Target sequence (CSD domain-containing protein): MARTEGTVKWFNDEKGYGFITPDDGSPDLFVHFRAINGSGFKALKEGQRVEFEIEGGTKGPQATNVTPI

Starting nanobody binder, numbered sequentially along the chain: QVQLQESGGGLVQAGGSLRLSCAASGSISGIIFEGWYRQAPGKEREFVAGIDTDGDTGYADSVKGRFTISRDNAKNTVYLQMNSLKPEDTAVYYCAVFALADDDDDDDSGLVDVYWGQGTQVTVSS

Here is the predicted structure of the unmutated complex.
């Protein structure tokens, strides 16, 4: 799957979800903490740079395979 | 089985207002986020506004300050109040529910389930 870069618009670490703004101008994407790569407490921070994939199928639109960069 | 039904769309002059409703039949467990998306012809479906179970809201930059999302739990209905409408708001508006259904189809993708309505047309004339 193609990887896209973007910036976390906001993320609620208590509730485990947020939205990412892709660099290419495509619409804001929902992200759930389960889609964040890594171990331990998975959270993102407003303004954080990320690389991710866009799910466009039956569960889209969502960001998946999300990695801080 | 859950079905979502939008209502309240229509034709309105620029500067006008509409209120969309999304009624759910059935029940959804594990709700994270409920919201509205829209799709104009030739464009991809885009996030507009959302509300979580604690009442926290989020909005696309293009609608912030003009649209207000709310939820009536007794009626199991989510509303989108759209004020100061512009021709650029013309689209089919879909309600959506994102939920952590406890399903066995989750292959560690981290994706949640999404339920969609049929959509309601909003047309804003200049």
């Amino acid at each position: 799957m193609a990887r896209t870069e973007g910036t976390v618009k906001w993320f609620n670490d208590e509730k485990g979800y947020g939205f990412i703004t892709p660099d290419d101008g495509s619409p804001d994407l929902f992200v759930h903490f389960r889609a964040i790569n890594g171990s331990g407490f998975k959270a993102l921070k407003e303004g954080q740079r990320v690389e991710f994939e866009i799910e466009g199928g039956t569960k889209g639109p969502q960001a998946t395979n999300v990695t801080p960069i | 089985q859950v079905q979502l039904q939008e209502s309240g769309g229509g034709l309105v002059q620029a500067g006008g207002s509409l209120r969309l409703s999304c009624a759910a039949s059935g029940s959804i467990s594990g709700i994270i986020f409920e919201g509205w998306y829209r799709q104009a012809p030739g464009k991809e479906r885009e996030f507009v506004a959302g509300i979580d179970t604690d009442g926290d809201t989020g909005y696309a930059d293009s609608v912030k300050g003009r649209f207000t999302i709310s939820r009536d739990n007794a009626k199991n209905t989510v509303y989108l109040q759209m004020n100061s409408l512009k021709p650029e708001d013309t689209a089919v508006y879909y309600c959506a529910v994102f939920a952590l259904a406890d399903d066995d189809d989750d292959d560690d993708s981290g994706l949640v389930d999404v339920y969609w309505g049929q959509g309601t047309q909003v047309t804003v004339s200049s």

All structures described here, and every gain, loss or lack of change in binding, are computed estimates rather than measurements.

## Trial 1: position 52

The edit D to W at position 52, in the binder's CDR2, ranks far worse than the starting design. The aspartate forms a salt bridge with target K15 and a hydrogen bond with target Y17. Tryptophan lies against target W10, Y17 and F19 but makes neither polar bond, and binder F33 loses contact with target Y17. Aromatic packing appears to be a poor exchange for those bonds. The starting design remains the template, the best design so far and the basis for the next trial.

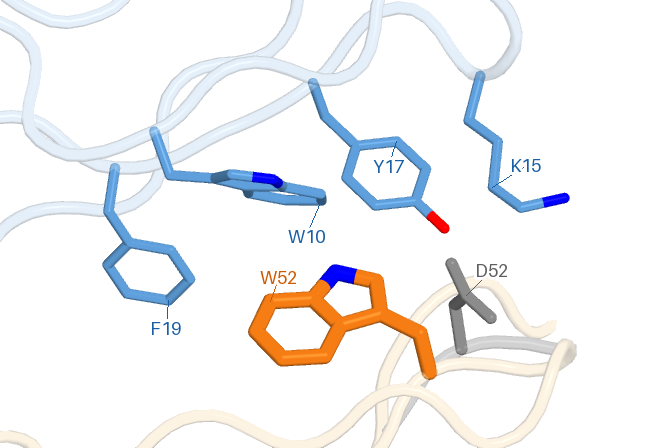
D to W at position 52 near target W10, K15, Y17 and F19, with the old side chain gray, the new one orange and target residues blue. These views use one predicted model apiece and draw its polar contacts as dashes; the description keeps to bonds found in a majority of the models.

## Trial 2: positions 98 and 111

Two CDR3 edits, F to L at position 98 and L to A at position 111, improve predicted binding. Position 98 keeps its contact with target F30 and gives up Q62. Position 111 withdraws from target E55 and Q62 but still touches K59.

The backbones of binder A111 and G110 now hydrogen-bond to target R34, while binder S109 loses its bond to target T64. Binder W116 trades packing against target P61 for a hydrogen bond to the backbone of target T58. Smaller side chains may let the loop settle differently, although neither edit can be credited alone. Both enter the template.

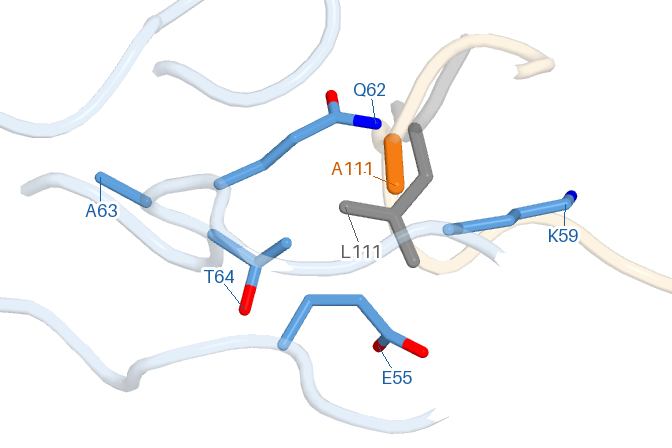
L to A at position 111, with target E55, K59, Q62, A63 and T64.

## Trial 3: position 109

With S to R at position 109 in CDR3, predicted binding is essentially unchanged. Serine only grazes target T64 and N65, whereas arginine reaches a salt bridge with target E53. Binder framework residue E44 loses contact with target P27. The new charge pair brings no net benefit, and the edit is dropped.

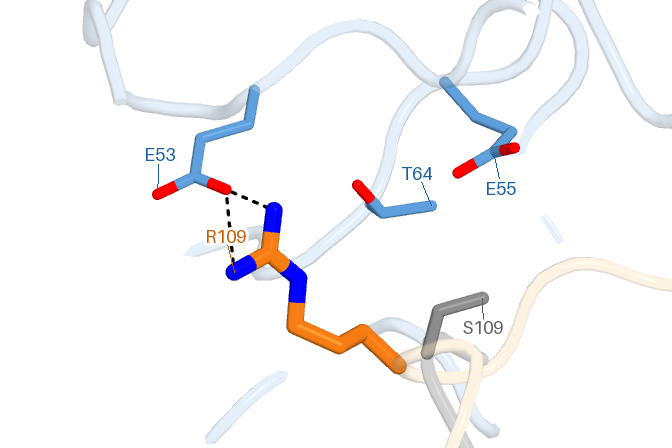
S to R at position 109, with target E53, E55 and T64.

## Trial 4: positions 52 and 110

The predicted effect of D to E at position 52 with G to F at position 110 is strongly negative. No reliable binding pose emerges, so the new contacts are unknown. Glutamate keeps the charge but may be too long to pair with both target K15 and Y17. Phenylalanine may crowd the CDR3 backbone where it bonds to target R34. Either could be responsible, and neither is kept.

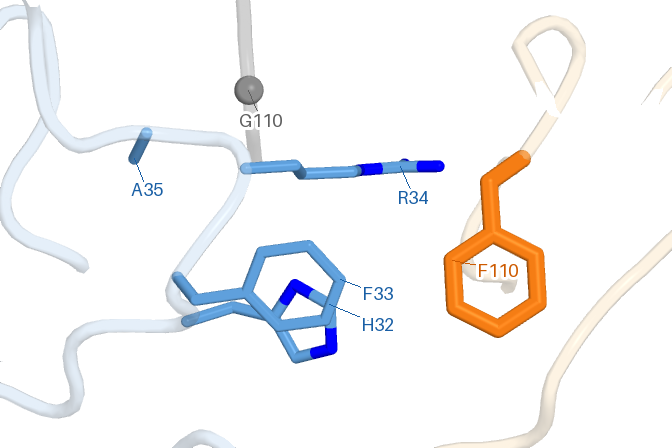
G to F at position 110, overlaid on the template's pose, with target H32, F33, R34 and A35.

## Trial 5: positions 100 and 109

In CDR3, L to D at position 100 with S to T at position 109 ranks about level with the template. Leucine's packing against target H32 and R34 gives way to a salt bridge with R34, and threonine rests against target T64. However, binder G110 and A111 lose their backbone bonds to target R34, and binder E44 leaves target P27. Gains and losses may cancel, and the template stands.

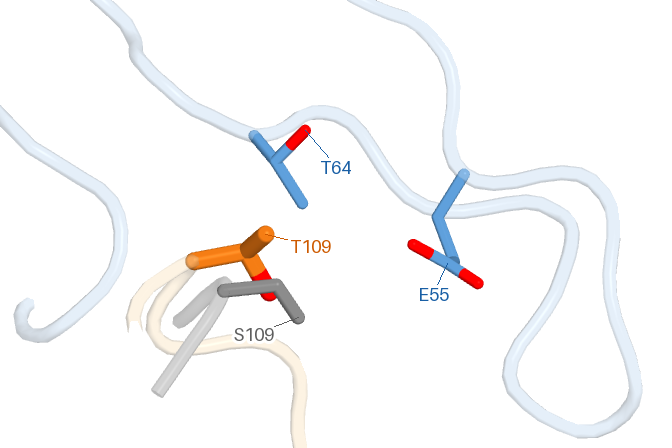
S to T at position 109, with target E55 and T64.

## Trial 6: positions 33 and 100

Combining F to Y at position 33 in CDR1 with L to I at position 100 makes binding far less likely, by the model. The complex cannot be placed with confidence. Tyrosine's hydroxyl may suit the nonpolar surface of target F19 and F30 poorly, or isoleucine's branching may disturb the fit against target H32 and R34. Both edits are discarded.

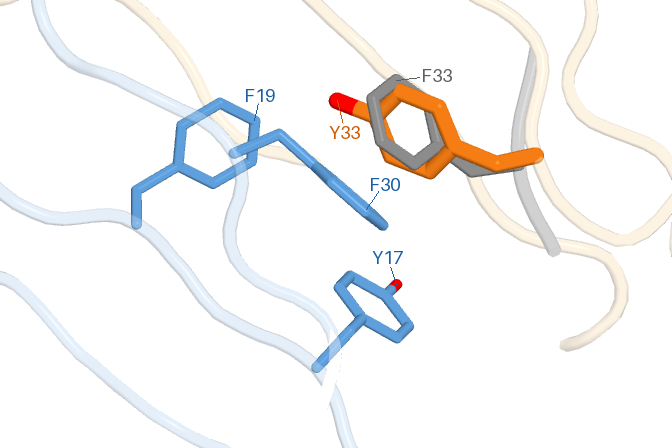
F to Y at position 33, overlaid on the template's pose, with target Y17, F19 and F30.

## Trial 7: position 33

On its own, F to L at position 33 has a positive predicted effect. The template's phenylalanine touches target F19 and F30, while leucine reaches both and Y17 as well. A smaller, more flexible hydrophobic side chain probably fits among these three rings better than another ring does. The edit is carried forward.

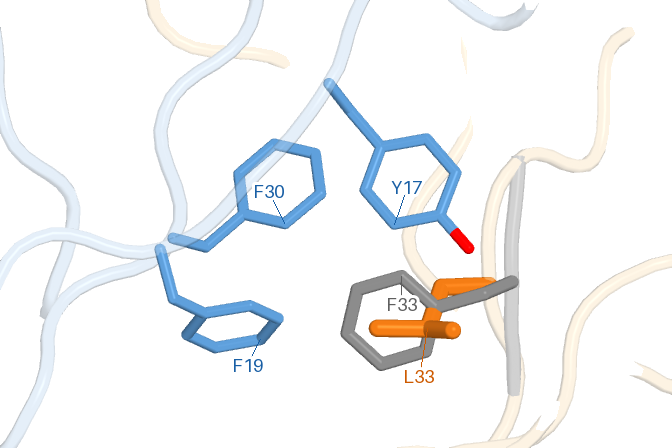
F to L at position 33, with target Y17, F19 and F30.

## Trial 8: positions 58 and 109

The design with G to T at position 58 in CDR2 and S to G at position 109 ranks better. Threonine packs against target W10 and F19, where glycine has no consistent contact. At position 109, contact with target T64 is replaced by a hydrogen bond between the backbones of binder G109 and target N65.

Elsewhere, binder I32 gains contact with target H32, and binder D108 takes over from D107 in pairing with target K59. Binder D104 loses its salt bridge to target R34, D54 packs less against target K15, and D61 approaches the like-charged target D28. Added aromatic coverage and a more flexible loop plausibly outweigh these costs. The template takes both edits.

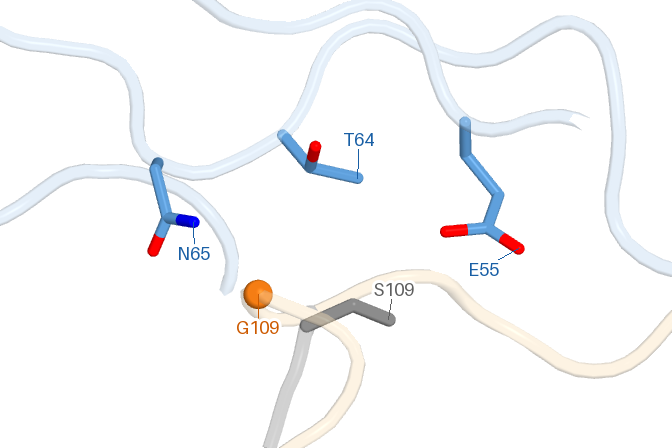
S to G at position 109, with target E55, T64 and N65.

## Trial 9: positions 52 and 98

Predicted binding is greatly reduced by D to Y at position 52 with L to G at position 98, and the pose is uncertain. Tyrosine cannot supply the charge that pairs with target K15, and glycine has no side chain to cover target F30. The first loss echoes trial 1, but the two causes cannot be separated. Neither edit is retained.

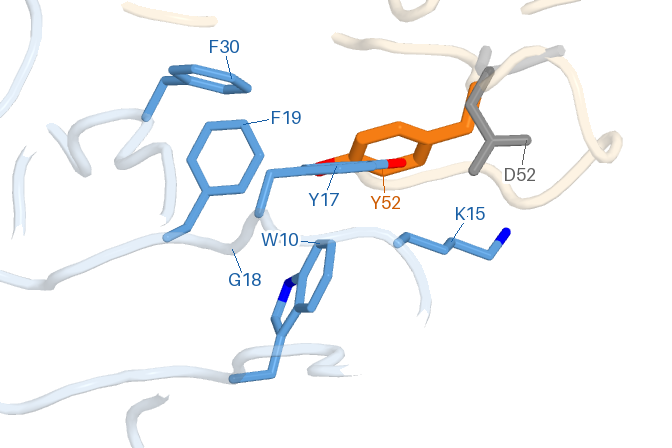
D to Y at position 52, overlaid on the template's pose, with target W10, K15, Y17, G18, F19 and F30.

## Trial 10: position 112

The CDR3 edit V to Y at position 112 ranks much worse. Valine sits against target F30 and H32 and bonds through its backbone to target Q62. Tyrosine touches all three but loses that bond. Binder A111 shifts from target K59 to R34 and A35 and picks up a backbone bond to Q62, while binder G109 releases target N65. The ring seems too bulky for this site and probably displaces the loop, so valine stays.

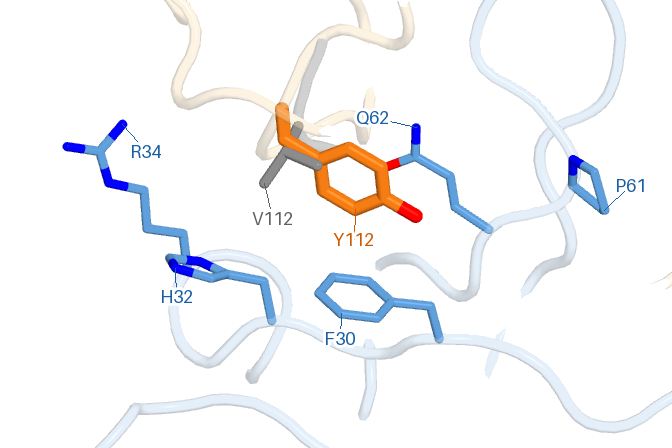
V to Y at position 112, with target F30, H32, R34, P61 and Q62.

## Trial 11: position 101

For A to D at position 101 in CDR3, the predicted effect is neutral. Alanine is only marginally in contact with target R34. Aspartate hydrogen-bonds to that arginine through its backbone without forming a salt bridge, and binder L100 loses contact with target H32. The added charge appears to go unused, and the edit is not adopted.

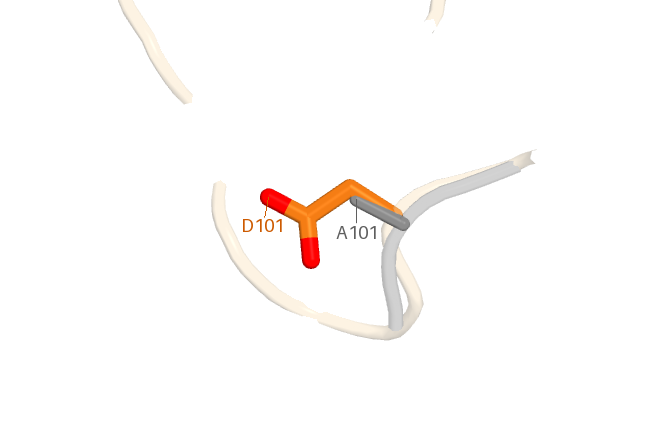
A to D at position 101, with no target residue close enough to be drawn.

## Trial 12: positions 54 and 98

With D to N at position 54 in CDR2 and L to R at position 98, the design is much less likely to bind, by the model. It has no dependable pose. Asparagine removes one of the charges paired with target K15, and arginine puts a charge where leucine meets the nonpolar target F30. Either may contribute, and the template is retained.

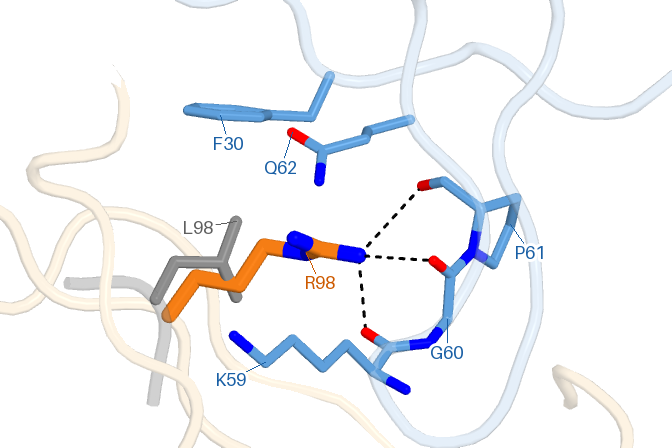
L to R at position 98, with target F30, K59, G60, P61 and Q62.

## Trial 13: positions 56 and 98

Pairing D to A at position 56 in CDR2 with L to Y at position 98 reduces predicted binding. Alanine gives up a salt bridge to target K15. Tyrosine keeps the contact with target F30 and adds a hydrogen bond to the backbone of target P61. Binder W116 trades its bond to target T58 for packing against P61, and binder T58 leaves target F19. The lost charge or the larger ring could explain the decline, and both edits are dropped.

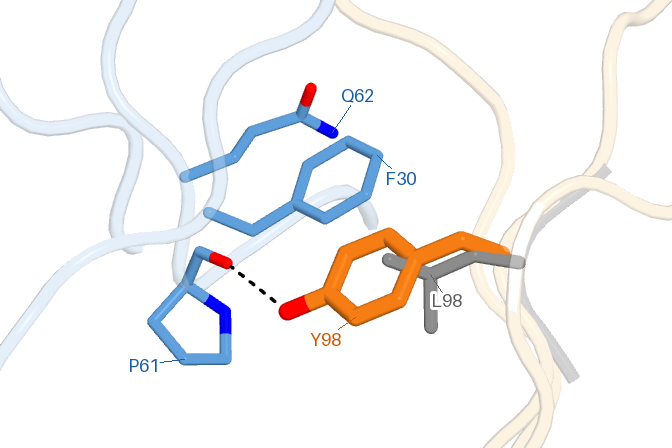
L to Y at position 98, with target F30, P61 and Q62.

## Trial 14: positions 58 and 113

The predicted effect is negative for T to S at position 58 with D to V at position 113 in CDR3. Lacking threonine's methyl group, serine leaves target F19 and hardly reaches W10. Valine forfeits the salt bridge to target K59. Binder A111 also loses contact with that lysine, and binder G109 with target N65. Both edits remove interactions, so the cost cannot be assigned to one, and neither is kept.

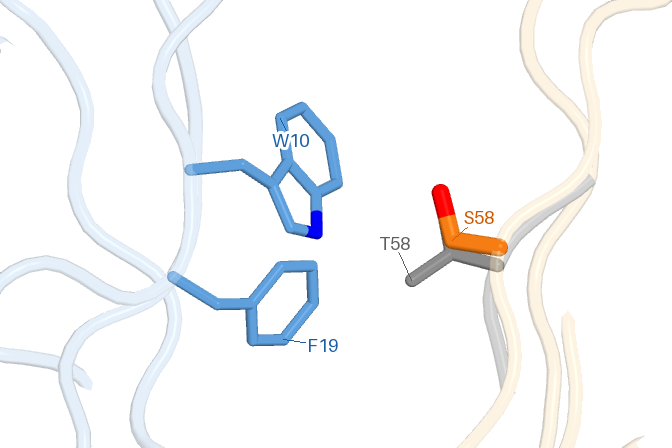
T to S at position 58, with target W10 and F19.

## Trial 15: positions 111 and 114

Shrinking two CDR3 residues, A to G at position 111 and V to A at position 114, leaves predicted binding about the same. Glycine only brushes target K59 and nearby residues, while A114 still packs against that lysine. Binder D108 loses its salt bridge to target K59, but binder R45 and W116 gain contacts with target P61 and G60, respectively. Little bulk seems necessary at either position. The template does not change.

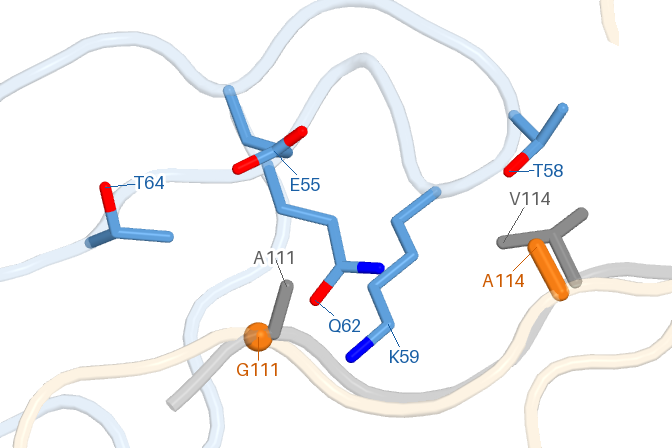
A to G at position 111 and V to A at position 114, with target E55, T58, K59, Q62 and T64.

## Trial 16: position 111

The single edit A to W at position 111 ranks worse. Alanine touches target K59, whereas tryptophan lies against target R34 and hydrogen-bonds to its backbone. Binder W116 gains contact with target P61, but binder G109 loses its bond to target N65. Consistent with trials 2 and 15, a small residue probably seats the loop better, and alanine stays.

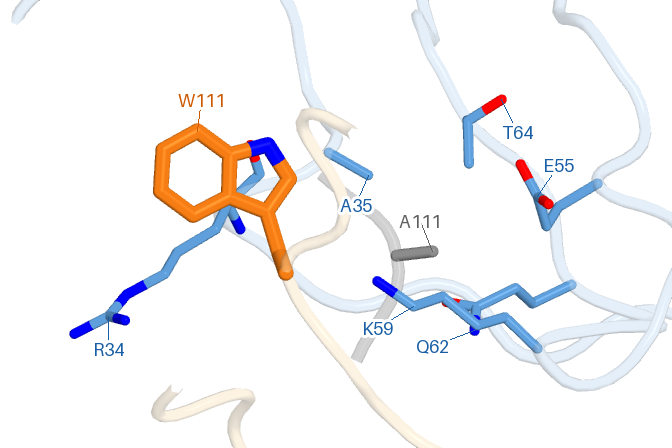
A to W at position 111, with target R34, A35, E55, K59, Q62 and T64.

## Trial 17: positions 56 and 109

Together, D to F at position 56 and G to E at position 109 have no appreciable predicted effect. Phenylalanine exchanges the salt bridge to target K15 for packing against K15 and W10, while binder T58 loses contact with target F19. Glutamate gives up the backbone bond to target N65 and sits near the like-charged E55. The new packing may offset these costs, but the contacts do not settle this. Neither edit is carried forward.

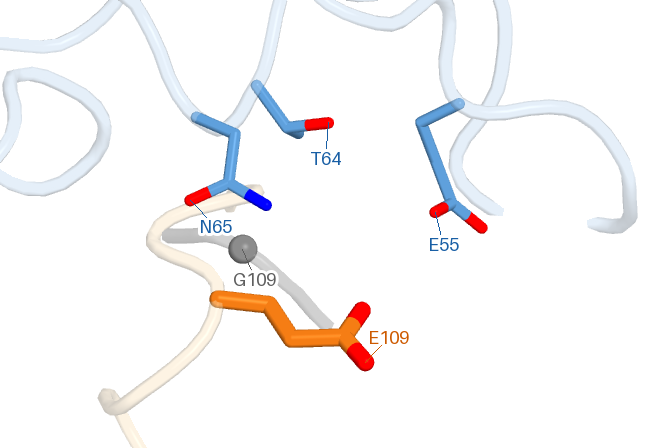
G to E at position 109, with target E55, T64 and N65.

## Overall outcome

The best design is the template from trial 8, which ranks far better than the start and has a confidently predicted interface. It carries F to L at positions 33 and 98, G to T at position 58, S to G at position 109 and L to A at position 111.

Final binder sequence: QVQLQESGGGLVQAGGSLRLSCAASGSISGIILEGWYRQAPGKEREFVAGIDTDGDTTYADSVKGRFTISRDNAKNTVYLQMNSLKPEDTAVYYCAVLALADDDDDDDGGAVDVYWGQGTQVTVSS

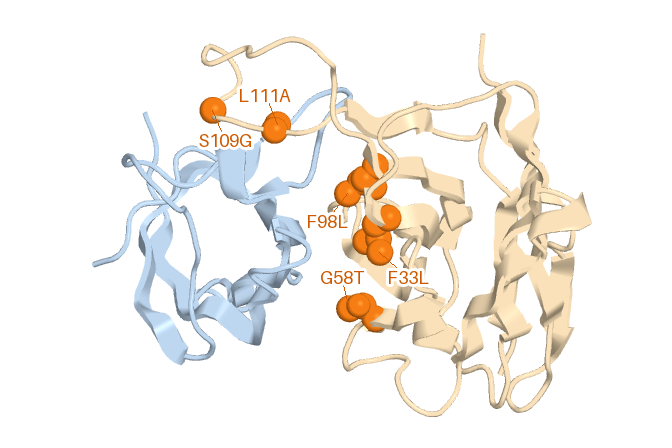
The final complex, with the target pale blue, the binder pale orange and side chains that differ from the start as orange spheres.

The predictions favor covering the target's aromatic face (W10, Y17, F19, F30 and H32) with small to medium, largely nonpolar side chains: binder I32, L33, T58, L98, L100 and V112. Single edits support leucine over phenylalanine at position 33 and valine over tyrosine at position 112. The evidence for the others is less direct.

Acidic residues meet the surrounding lysines, with binder D52, D54 and D56 at target K15, D61 at target K9, and D108 and D113 at target K59. Aspartate at position 52, which also bonds to target Y17, is best preserved, whereas position 56 may accept an aromatic alternative.

In CDR3, the predictions favor small residues at positions 110 to 112, within a stretch whose backbone bonds to target R34, Q62 and N65. Position 109 is comparatively tolerant, and extra charges there or at positions 100 and 101 bring no predicted gain in the combinations tried. The clearest changes to avoid are large aromatic side chains at positions 52, 111 and 112, even when they add contacts.